Client: The target is a histidine kinase from Bacillota: MDVRMKIEQEIERKKKIIEDCKNMMERIPNHLRPSQETALEIYKRELEALEQELVKLENKNFMNK

My starting antibody Fv is: VH: QVQLVQSGAEVKKPGASVKVSCKASGYTFTSFYINWMRQAPGQGLEWMGWIDPEDGETTYADKFQGRVTFTLDTSISTAYMELSRLRSDDTAVYYCAREGDNGAGFAYWGQGTLVTVSS VL: DVVMTQSPLSLPVTLGQPASISCRSSQSQLELGLPPLLHWYLQKPGQSPQLLIYLISQRASGVPDRFSGSGSGTDFTLKISRVEAEDVGVYYCMQEGPSSYTFGQGTKLEIK

Predicted structure:
């Protein structure tokens, strides 16, 4: 599996986890809410980093052509 | 700086009760849950429950339901854990803890209170 | 209720060598509708526990970068890239759940 496909797969996995966490936010017991909000923010930052890495690979491929 | 300072060691007989205090400082007491754990000698950590200092709401682990009571004195930023009908297997170090500022994990722990239950 | 199982329970390590500790949950937190709320603590001899890693992989304040956490689903790992004498103690994983918080049994790390 090439690097681009690995990053794309991880992006889709992160998007799914983020969506599931958002959908559960109203059902979370109050005592867990601070931890879950922090976890969601961490997942969003990780997704942004993966998306930026994918853009870098696309730019590198363009520059090589 | 966030500190949790617990009351001193206690020696009790079976059937008695014990009340451990946890005095908080360095933060707004009502903004964070207080969690209680214990650790029997040579054993692992065990969660007992939490109390919300904002409204006094509590949750107790099933094992302690009916024997443990968490209370507060917000005027002195202090939480209490009372365990009744003590048995010899309640001998343990009891800890209070607060979660970190980001709300995840127990970042601040009291120094522990040894409770010894023996005849 | 969720059960957290650590392995190994005893971990003798040579100074400067890596160490790895596993923590396995009886239920996935995503299947419970929760994010993975898994943390690691170190209890040094004679001390209160201290937070080491929160939310699987985030180092707590003051924790050296030789400590790292990873995992997903039901399988989580704490790694120490190069063990130092100050790392001696008992390591606990803990999972936050909707009705209870559960610690693993602990892993005693010793210098051999």
């Amino acid at each position: 599996m090439d690097v681009r496909m690995k990053i794309e797969q991880e992006i889709e996995r992160k998007k799914k986890i983020i969506e599931d966490c958002k959908n559960m936010m109203e059902r979370i017991p109050n005592h867990l809410r601070p931890s879950q909000e922090t976890a969601l923010e961490i997942y969003k930052r990780e997704l942004e980093a993966l998306e930026q890495e994918l853009v870098k690979l696309e730019n590198k491929n363009f520059m090589n052509k | 700086q966030v500190q949790l300072v617990q009351s001193g060691a206690e020696v009790k007989k079976p059937g008695a009760s014990v009340k451990v205090s946890c005095k908080a400082s360095g933060y707004t007491f009502t903004s964070f849950y207080i969690n209680w754990m214990r650790q029997a000698p040579g054993q692992g950590l065990e969660w007992m429950g939490w109390i919300d200092p904002e409204d006094g709401e509590t949750t107790y682990a099933d094992k302690f339901q009916g024997r443990v009571t968490f209370t507060l004195d917000t005027s002195i930023s202090t939480a209490y854990m009372e365990l009744s009908r003590l048995r010899s297997d309640d001998t343990a170090v009891y800890y209070c803890a607060r979660e970190g500022d980001n709300g995840a994990g127990f970042a601040y722990w009291g120094q522990g209170t040894l409770v010894t239950v023996s005849s | 209720d969720v059960v957290m199982t650590q392995s190994p329970l005893s971990l003798p390590v040579t100074l400067g060598q890596p160490a790895s500790i596993s923590c396995r949950s009886s239920q996935s937190q995503l299947e419970l509708g929760l994010p993975p709320l898994l943390h690691w603590y170190l209890q040094k001899p004679g001390q209160s526990p201290q937070l080491l890693i929160y939310l699987i992989s985030q180092r707590a304040s003051g924790v050296p970068d030789r400590f790292s956490g990873s995992g997903s689903g039901t399988d989580f790992t704490l790694k120490i890239s190069r063990v130092e004498a100050e790392d001696v103690g008992v390591y606990y994983c803990m999972q936050e759940g909707p009705s209870s918080y559960t610690f693993g049994q602990g892993t005693k790390l010793e210098i051999k």

Consultant: Every structure and outcome here is a computational prediction, and none comes from an assay.

Client: Numbering each chain sequentially, is light G33L/E96P harmful or helpful to the complex?

Consultant: Helpful, the predictions say, so this becomes the best design so far. Light G33 grazes target M24, while the leucine grazes target I28. Light E96 packs against target L32 and hydrogen-bonds to target S35, whereas proline only brushes L32. Light L37 also loses its packing on target S35, and light Y101 on target L32. Stiffer loops or removing a partly buried charge might outweigh those losses, but neither mutation can be credited alone.

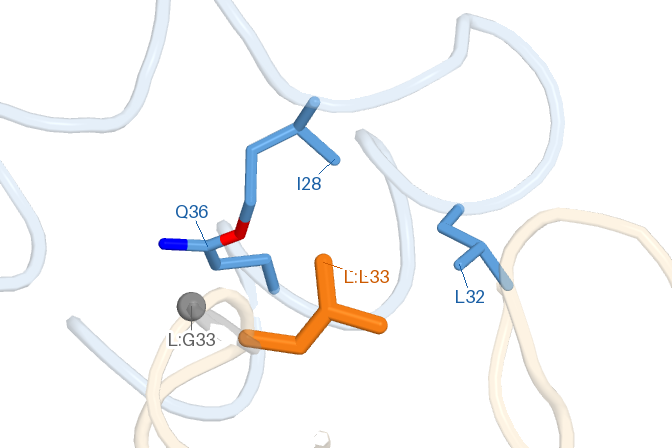
Light G33L with target I28, L32 and Q36, showing the old residue in gray, the new in orange and the target's in blue. Only one of the repeated predictions is pictured each time, with dashes for its possible hydrogen bonds; the text counts only contacts that most of the models share.

Client: With light P98Q added, is binding tightened or loosened?

Consultant: Loosened, by the look of the model, so proline stays. In CDR-L3 it only skims target P29, H31 and L32. Glutamine packs against P29 and makes a backbone hydrogen bond to H31, and light L37 and P96 gain packing too. Those gains don't explain the result; perhaps the proline ring holds the loop in a useful shape.

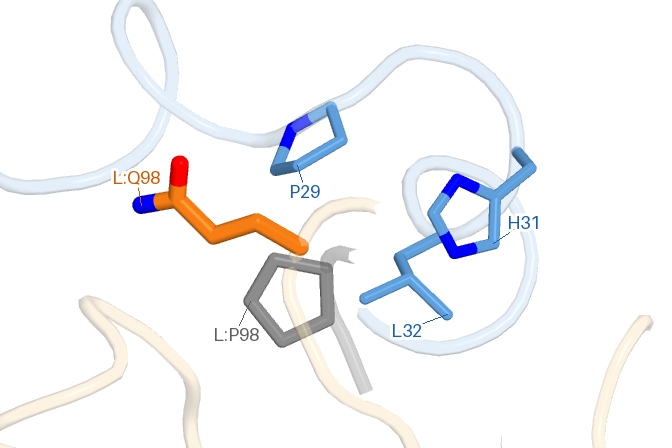
Light P98Q with target P29, H31 and L32.

Client: What is your verdict on light P35V: a help, a hindrance or neither?

Consultant: Neither, really, in the prediction, and it isn't kept. This CDR-L1 proline just reaches target Y43. Valine rests against target A39 and Y43 and bonds through its backbone to target Q36, while light L34 gains target C21 and M24. The extra contact brings no clear advantage.

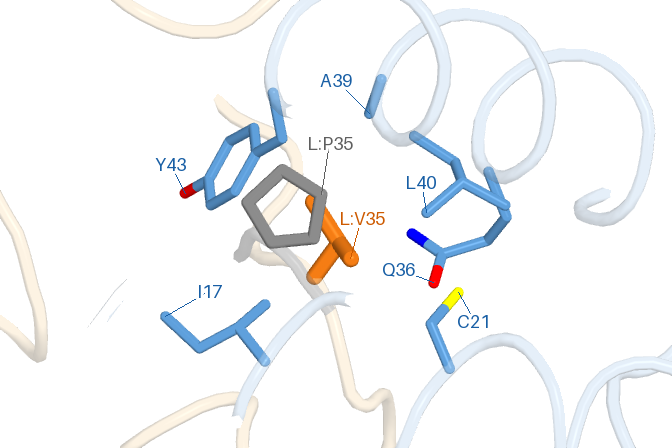
Light P35V with target I17, C21, Q36, A39, L40 and Y43.

Client: What does light Q29E do to affinity?

Consultant: It raises predicted affinity, and is carried forward. Neither glutamine nor glutamate makes lasting contact with the target from this CDR-L1 position. Further along, however, light P35 gains packing on target C21, and light L37 on target Q36. The new charge may act indirectly, by changing how the loop sits.

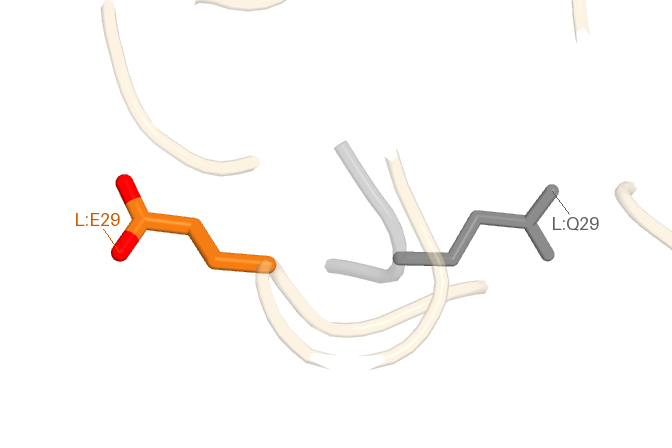
Light Q29E, with no target residue close enough to draw.

Client: Evaluate the effect of heavy Y33V/light L37D on affinity.

Consultant: Computed affinity drops sharply, and the pair is discarded. In the best design so far, heavy Y33 lies against target H31, and light L37 against target S35 and Q36. The mutant has no reliable placement on the target. Losing an aromatic ring or burying a carboxylate could each be costly, and this design can't separate them.

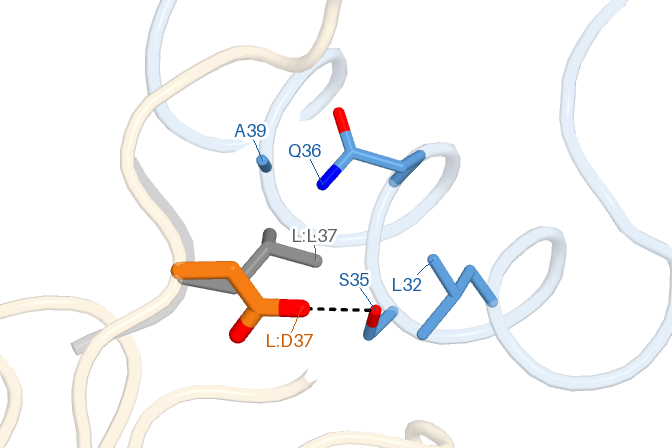
Light L37D with target L32, S35, Q36 and A39.

Client: Is light S99T harmful or helpful?

Consultant: Neither; it is modelled as roughly neutral, so serine stays. Neither residue holds a contact with the target from this spot in CDR-L3, so the added methyl group probably has little to act on.

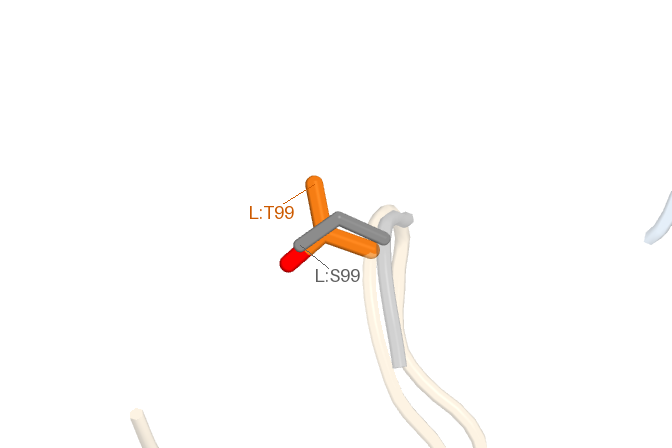
Light S99T, with no target residue in drawing range.

Client: Does light S100A tighten or loosen binding?

Consultant: Seemingly neither, as predicted binding is about level, and it isn't adopted. Serine and alanine both lack a stable contact with the target, which suggests this hydroxyl contributes little.

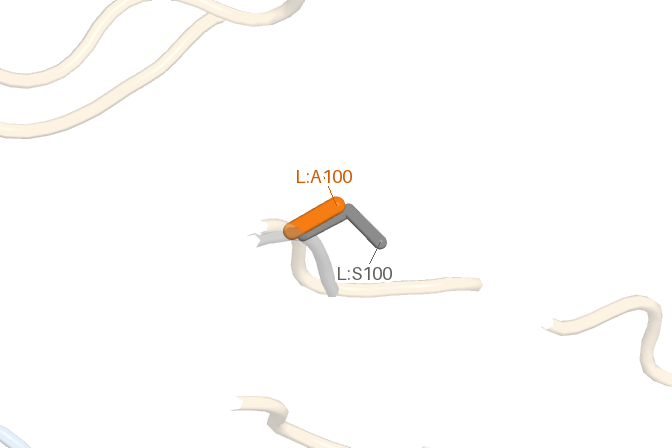
Light S100A, with no target residue near enough to show.

Client: Would heavy E99H/light P98Y be a help, a hindrance or neither?

Consultant: A predicted hindrance, so both are left out. Heavy E99, in CDR-H3, brushes target H31, and histidine loses even that. The light-chain tyrosine packs against target P29, replacing proline's faint touches on target P29, H31 and L32. Heavy G103 gains a backbone hydrogen bond to target S35, light P96 closes on target L32, and light L34 takes over target Q36 from light L37. The contacts give no clear cause, and either mutation could be responsible.

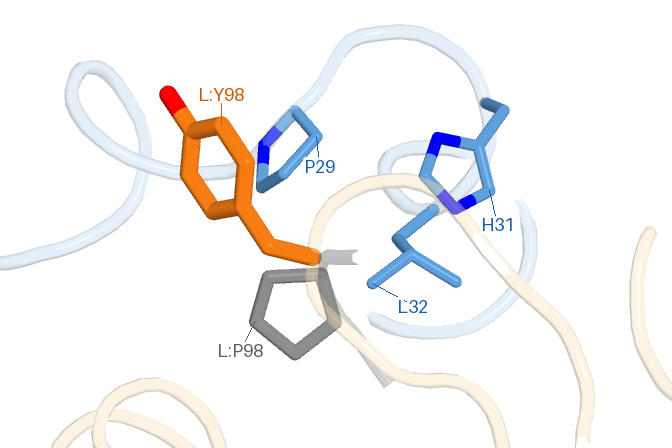
Light P98Y with target P29, H31 and L32.

Client: What happens to affinity with light P35L?

Consultant: Nothing meaningful; computed affinity holds steady, and proline remains. By now it packs against target C21, A39 and Y43. Leucine keeps those, reaches target L40 and adds a backbone hydrogen bond to target Q36, where light L34 again replaces light L37. This largely hydrophobic patch seems to accept a bigger nonpolar side chain without rewarding it.

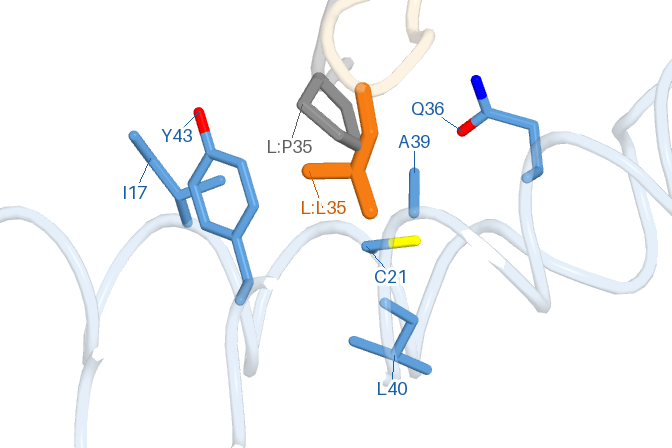
Light P35L with target I17, C21, Q36, A39, L40 and Y43.

Client: How do you assess the effect of light P96S?

Consultant: Predicted affinity decreases, so it is dropped. Proline and serine both only graze target L32. Light P98 gains packing on that leucine, while light L37 loses target Q36. With direct contact so similar, I infer that proline's value lies in restraining the CDR-L3 backbone.

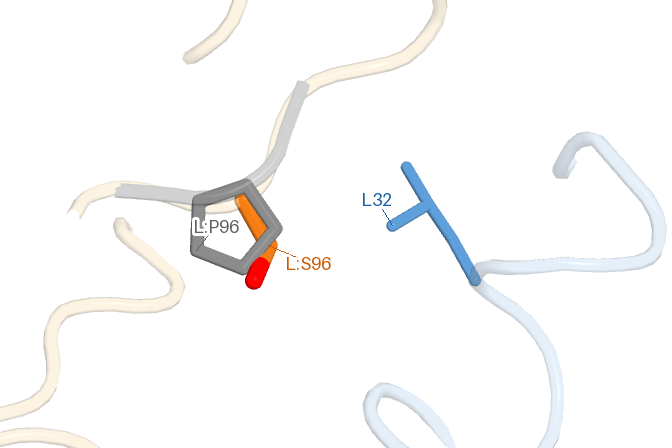
Light P96S with target L32.

Client: Is heavy W50T/light P96V harmful or helpful to the complex?

Consultant: Very harmful in the model, and neither is kept. Beforehand, heavy W50 in CDR-H2 packs against target H31, and light P96 skims target L32. Afterwards, the pose is too uncertain to read contacts from. Threonine can't supply tryptophan's broad ring, a plausible cause, though the valine may contribute.

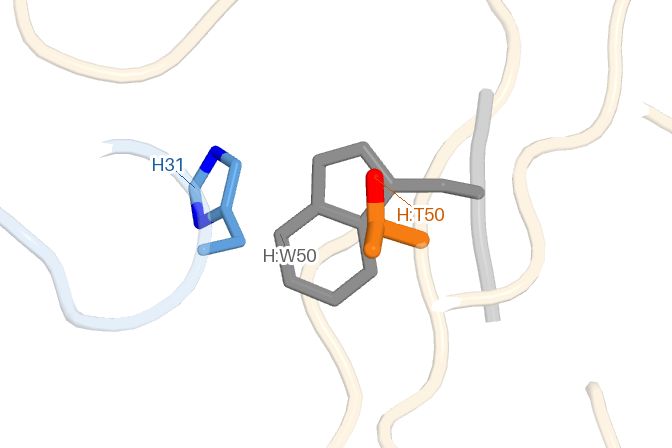
Heavy W50T with target H31.

Client: With light P35T, is binding tightened or loosened?

Consultant: Loosened, going by the prediction, so the best design so far stands. Proline's packing on target C21, A39 and Y43 disappears, and threonine finds no stable partner. The loop appears to shift: light L33 makes a backbone hydrogen bond to target Q36, light L34 meets target L32, and light P36 meets target Y43. Light G97 also loses its backbone bond to target H31. Since the similarly sized valine is tolerated, albeit in an earlier design, the hydroxyl probably suits this greasy patch poorly.

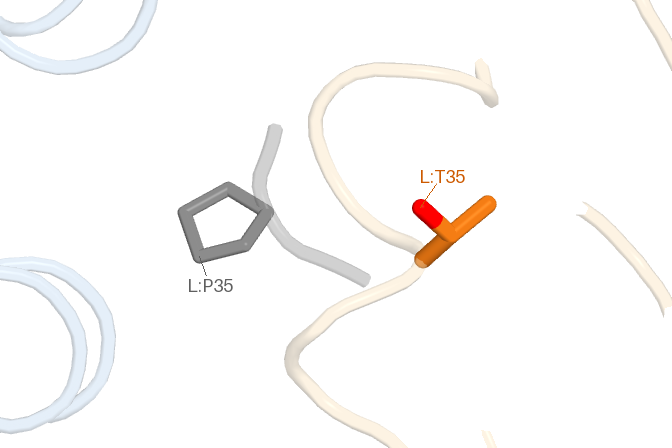
Light P35T, with no target residue close enough to appear.

Client: Could you give me your verdict on light L37S?

Consultant: A hindrance to modelled binding, so leucine stays. It packs against target S35 and Q36, whereas serine hardly reaches S35. The shorter, polar side chain probably leaves that stretch of target helix poorly covered.

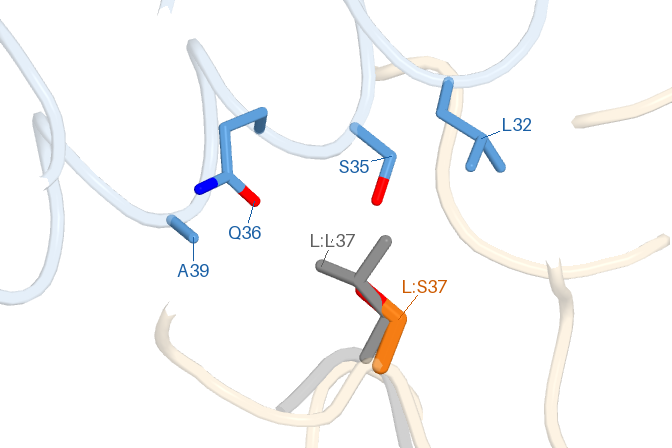
Light L37S with target L32, S35, Q36 and A39.

Client: What does heavy W50S do to affinity?

Consultant: It lowers predicted affinity greatly, and is rejected. With serine replacing the tryptophan that lies against target H31, no dependable bound arrangement emerges. Here the mutation comes alone, so losing tryptophan is enough for a large setback. Its ring likely gives the histidine a surface that small polar residues can't, and may also support the neighboring loops.

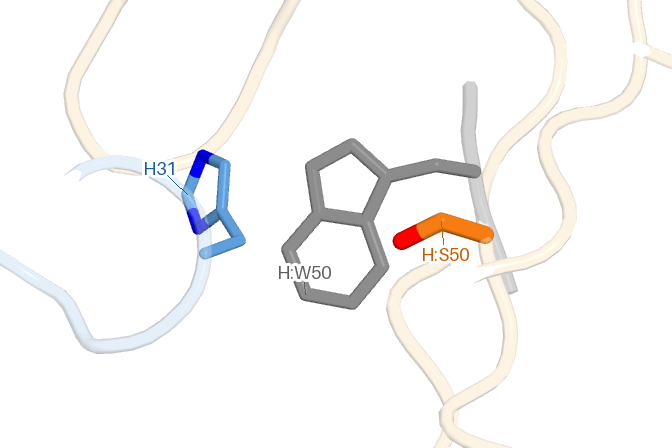
Heavy W50S with target H31.

Client: Evaluate the effect of light E31S on affinity.

Consultant: Computed affinity increases, making this the best design so far. Neither residue steadily touches the target from this CDR-L1 position. Elsewhere, backbone hydrogen bonds form from heavy G103 to target S35 and from light P35 to target Q36, and light P98 settles against target L32, although heavy N102 stops packing on target T38. Removing the charge may let the loops seat better, but that is an inference.

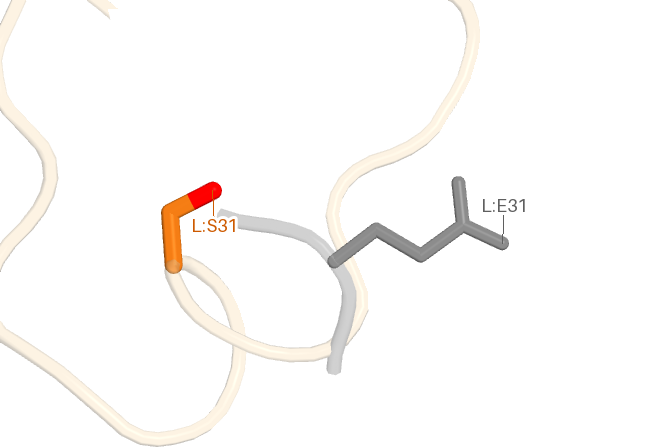
Light E31S, with no target residue within drawing distance.

Client: Does light P98L harm or help the complex?

Consultant: It is predicted to harm it, so proline is retained. Proline now packs against target L32 and has a backbone hydrogen bond to target H31. Leucine keeps the bond but packs on target P29 instead, and light Y101 loses its packing on target H31. Glutamine, tyrosine and leucine all reach P29 in designs that fare worse, which suggests that proline's shape matters more than that contact.

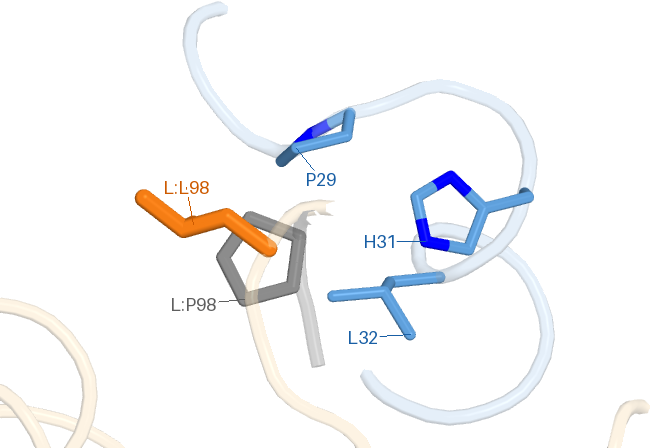
Light P98L with target P29, H31 and L32.

Client: Is binding tighter or looser with light G97S?

Consultant: Seemingly neither, in the model, and glycine stays. Its backbone hydrogen bond to target H31 gives way to serine's glancing contacts with target H31 and L32. Packing on L32 passes from light P98 to light P96, so the loop may be rearranging at little net cost.

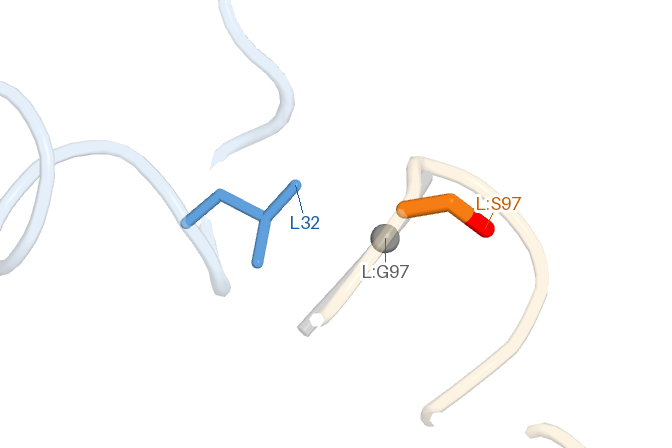
Light G97S with target L32.

Client: Which design is best overall?

Consultant: The one carrying light Q29E/E31S/G33L/E96P, with the heavy chain unchanged. It is predicted to bind far better than the start, and its interface is modelled with confidence. Its sequence is: VH: QVQLVQSGAEVKKPGASVKVSCKASGYTFTSFYINWMRQAPGQGLEWMGWIDPEDGETTYADKFQGRVTFTLDTSISTAYMELSRLRSDDTAVYYCAREGDNGAGFAYWGQGTLVTVSS VL: DVVMTQSPLSLPVTLGQPASISCRSSQSELSLLLPPLLHWYLQKPGQSPQLLIYLISQRASGVPDRFSGSGSGTDFTLKISRVEAEDVGVYYCMQPGPSSYTFGQGTKLEIK

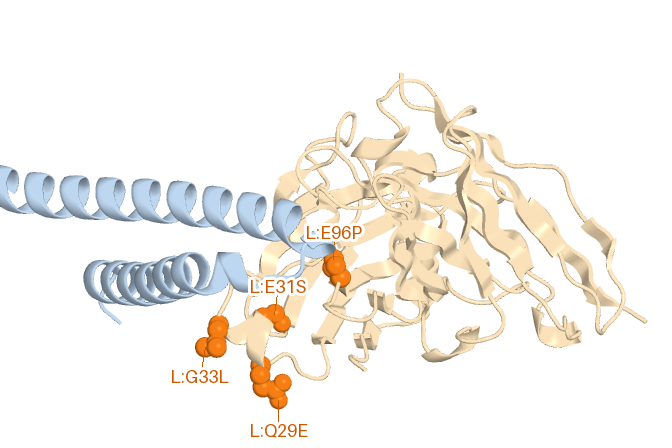
The whole final complex, with the target pale blue, the binder pale orange and the side chains that differ from the start as orange spheres.

Client: So what does this target want from a binder?

Consultant: The predictions favor aromatic rings around target H31, supplied by heavy Y33, heavy W50 and light Y101, with the clearest evidence for the tryptophan. The backbones of light G97 and P98 hydrogen-bond to that same histidine, and proline is preferred over the alternatives tried at light 96 and 98.

Along the target's helices, they favor a nonpolar residue at light 35, facing target I17, C21, A39 and Y43, where proline, valine and leucine all serve. They also favor leucine at light 37, against target S35 and Q36. Light L34, P36, L55 and Q58 extend the packing, and heavy N102 and G103 make backbone hydrogen bonds to target T38 and S35, though no mutation tests those positions. Just outside the contact surface, glutamate at light 29 and serine at light 31 improve predicted binding.

The predictions argue against small polar residues at heavy 50, polar ones at light 35 or 37, and bulkier replacements for light P98. Avoid choosing a mutation merely because it adds contacts, since several here do so with no gain in predicted affinity.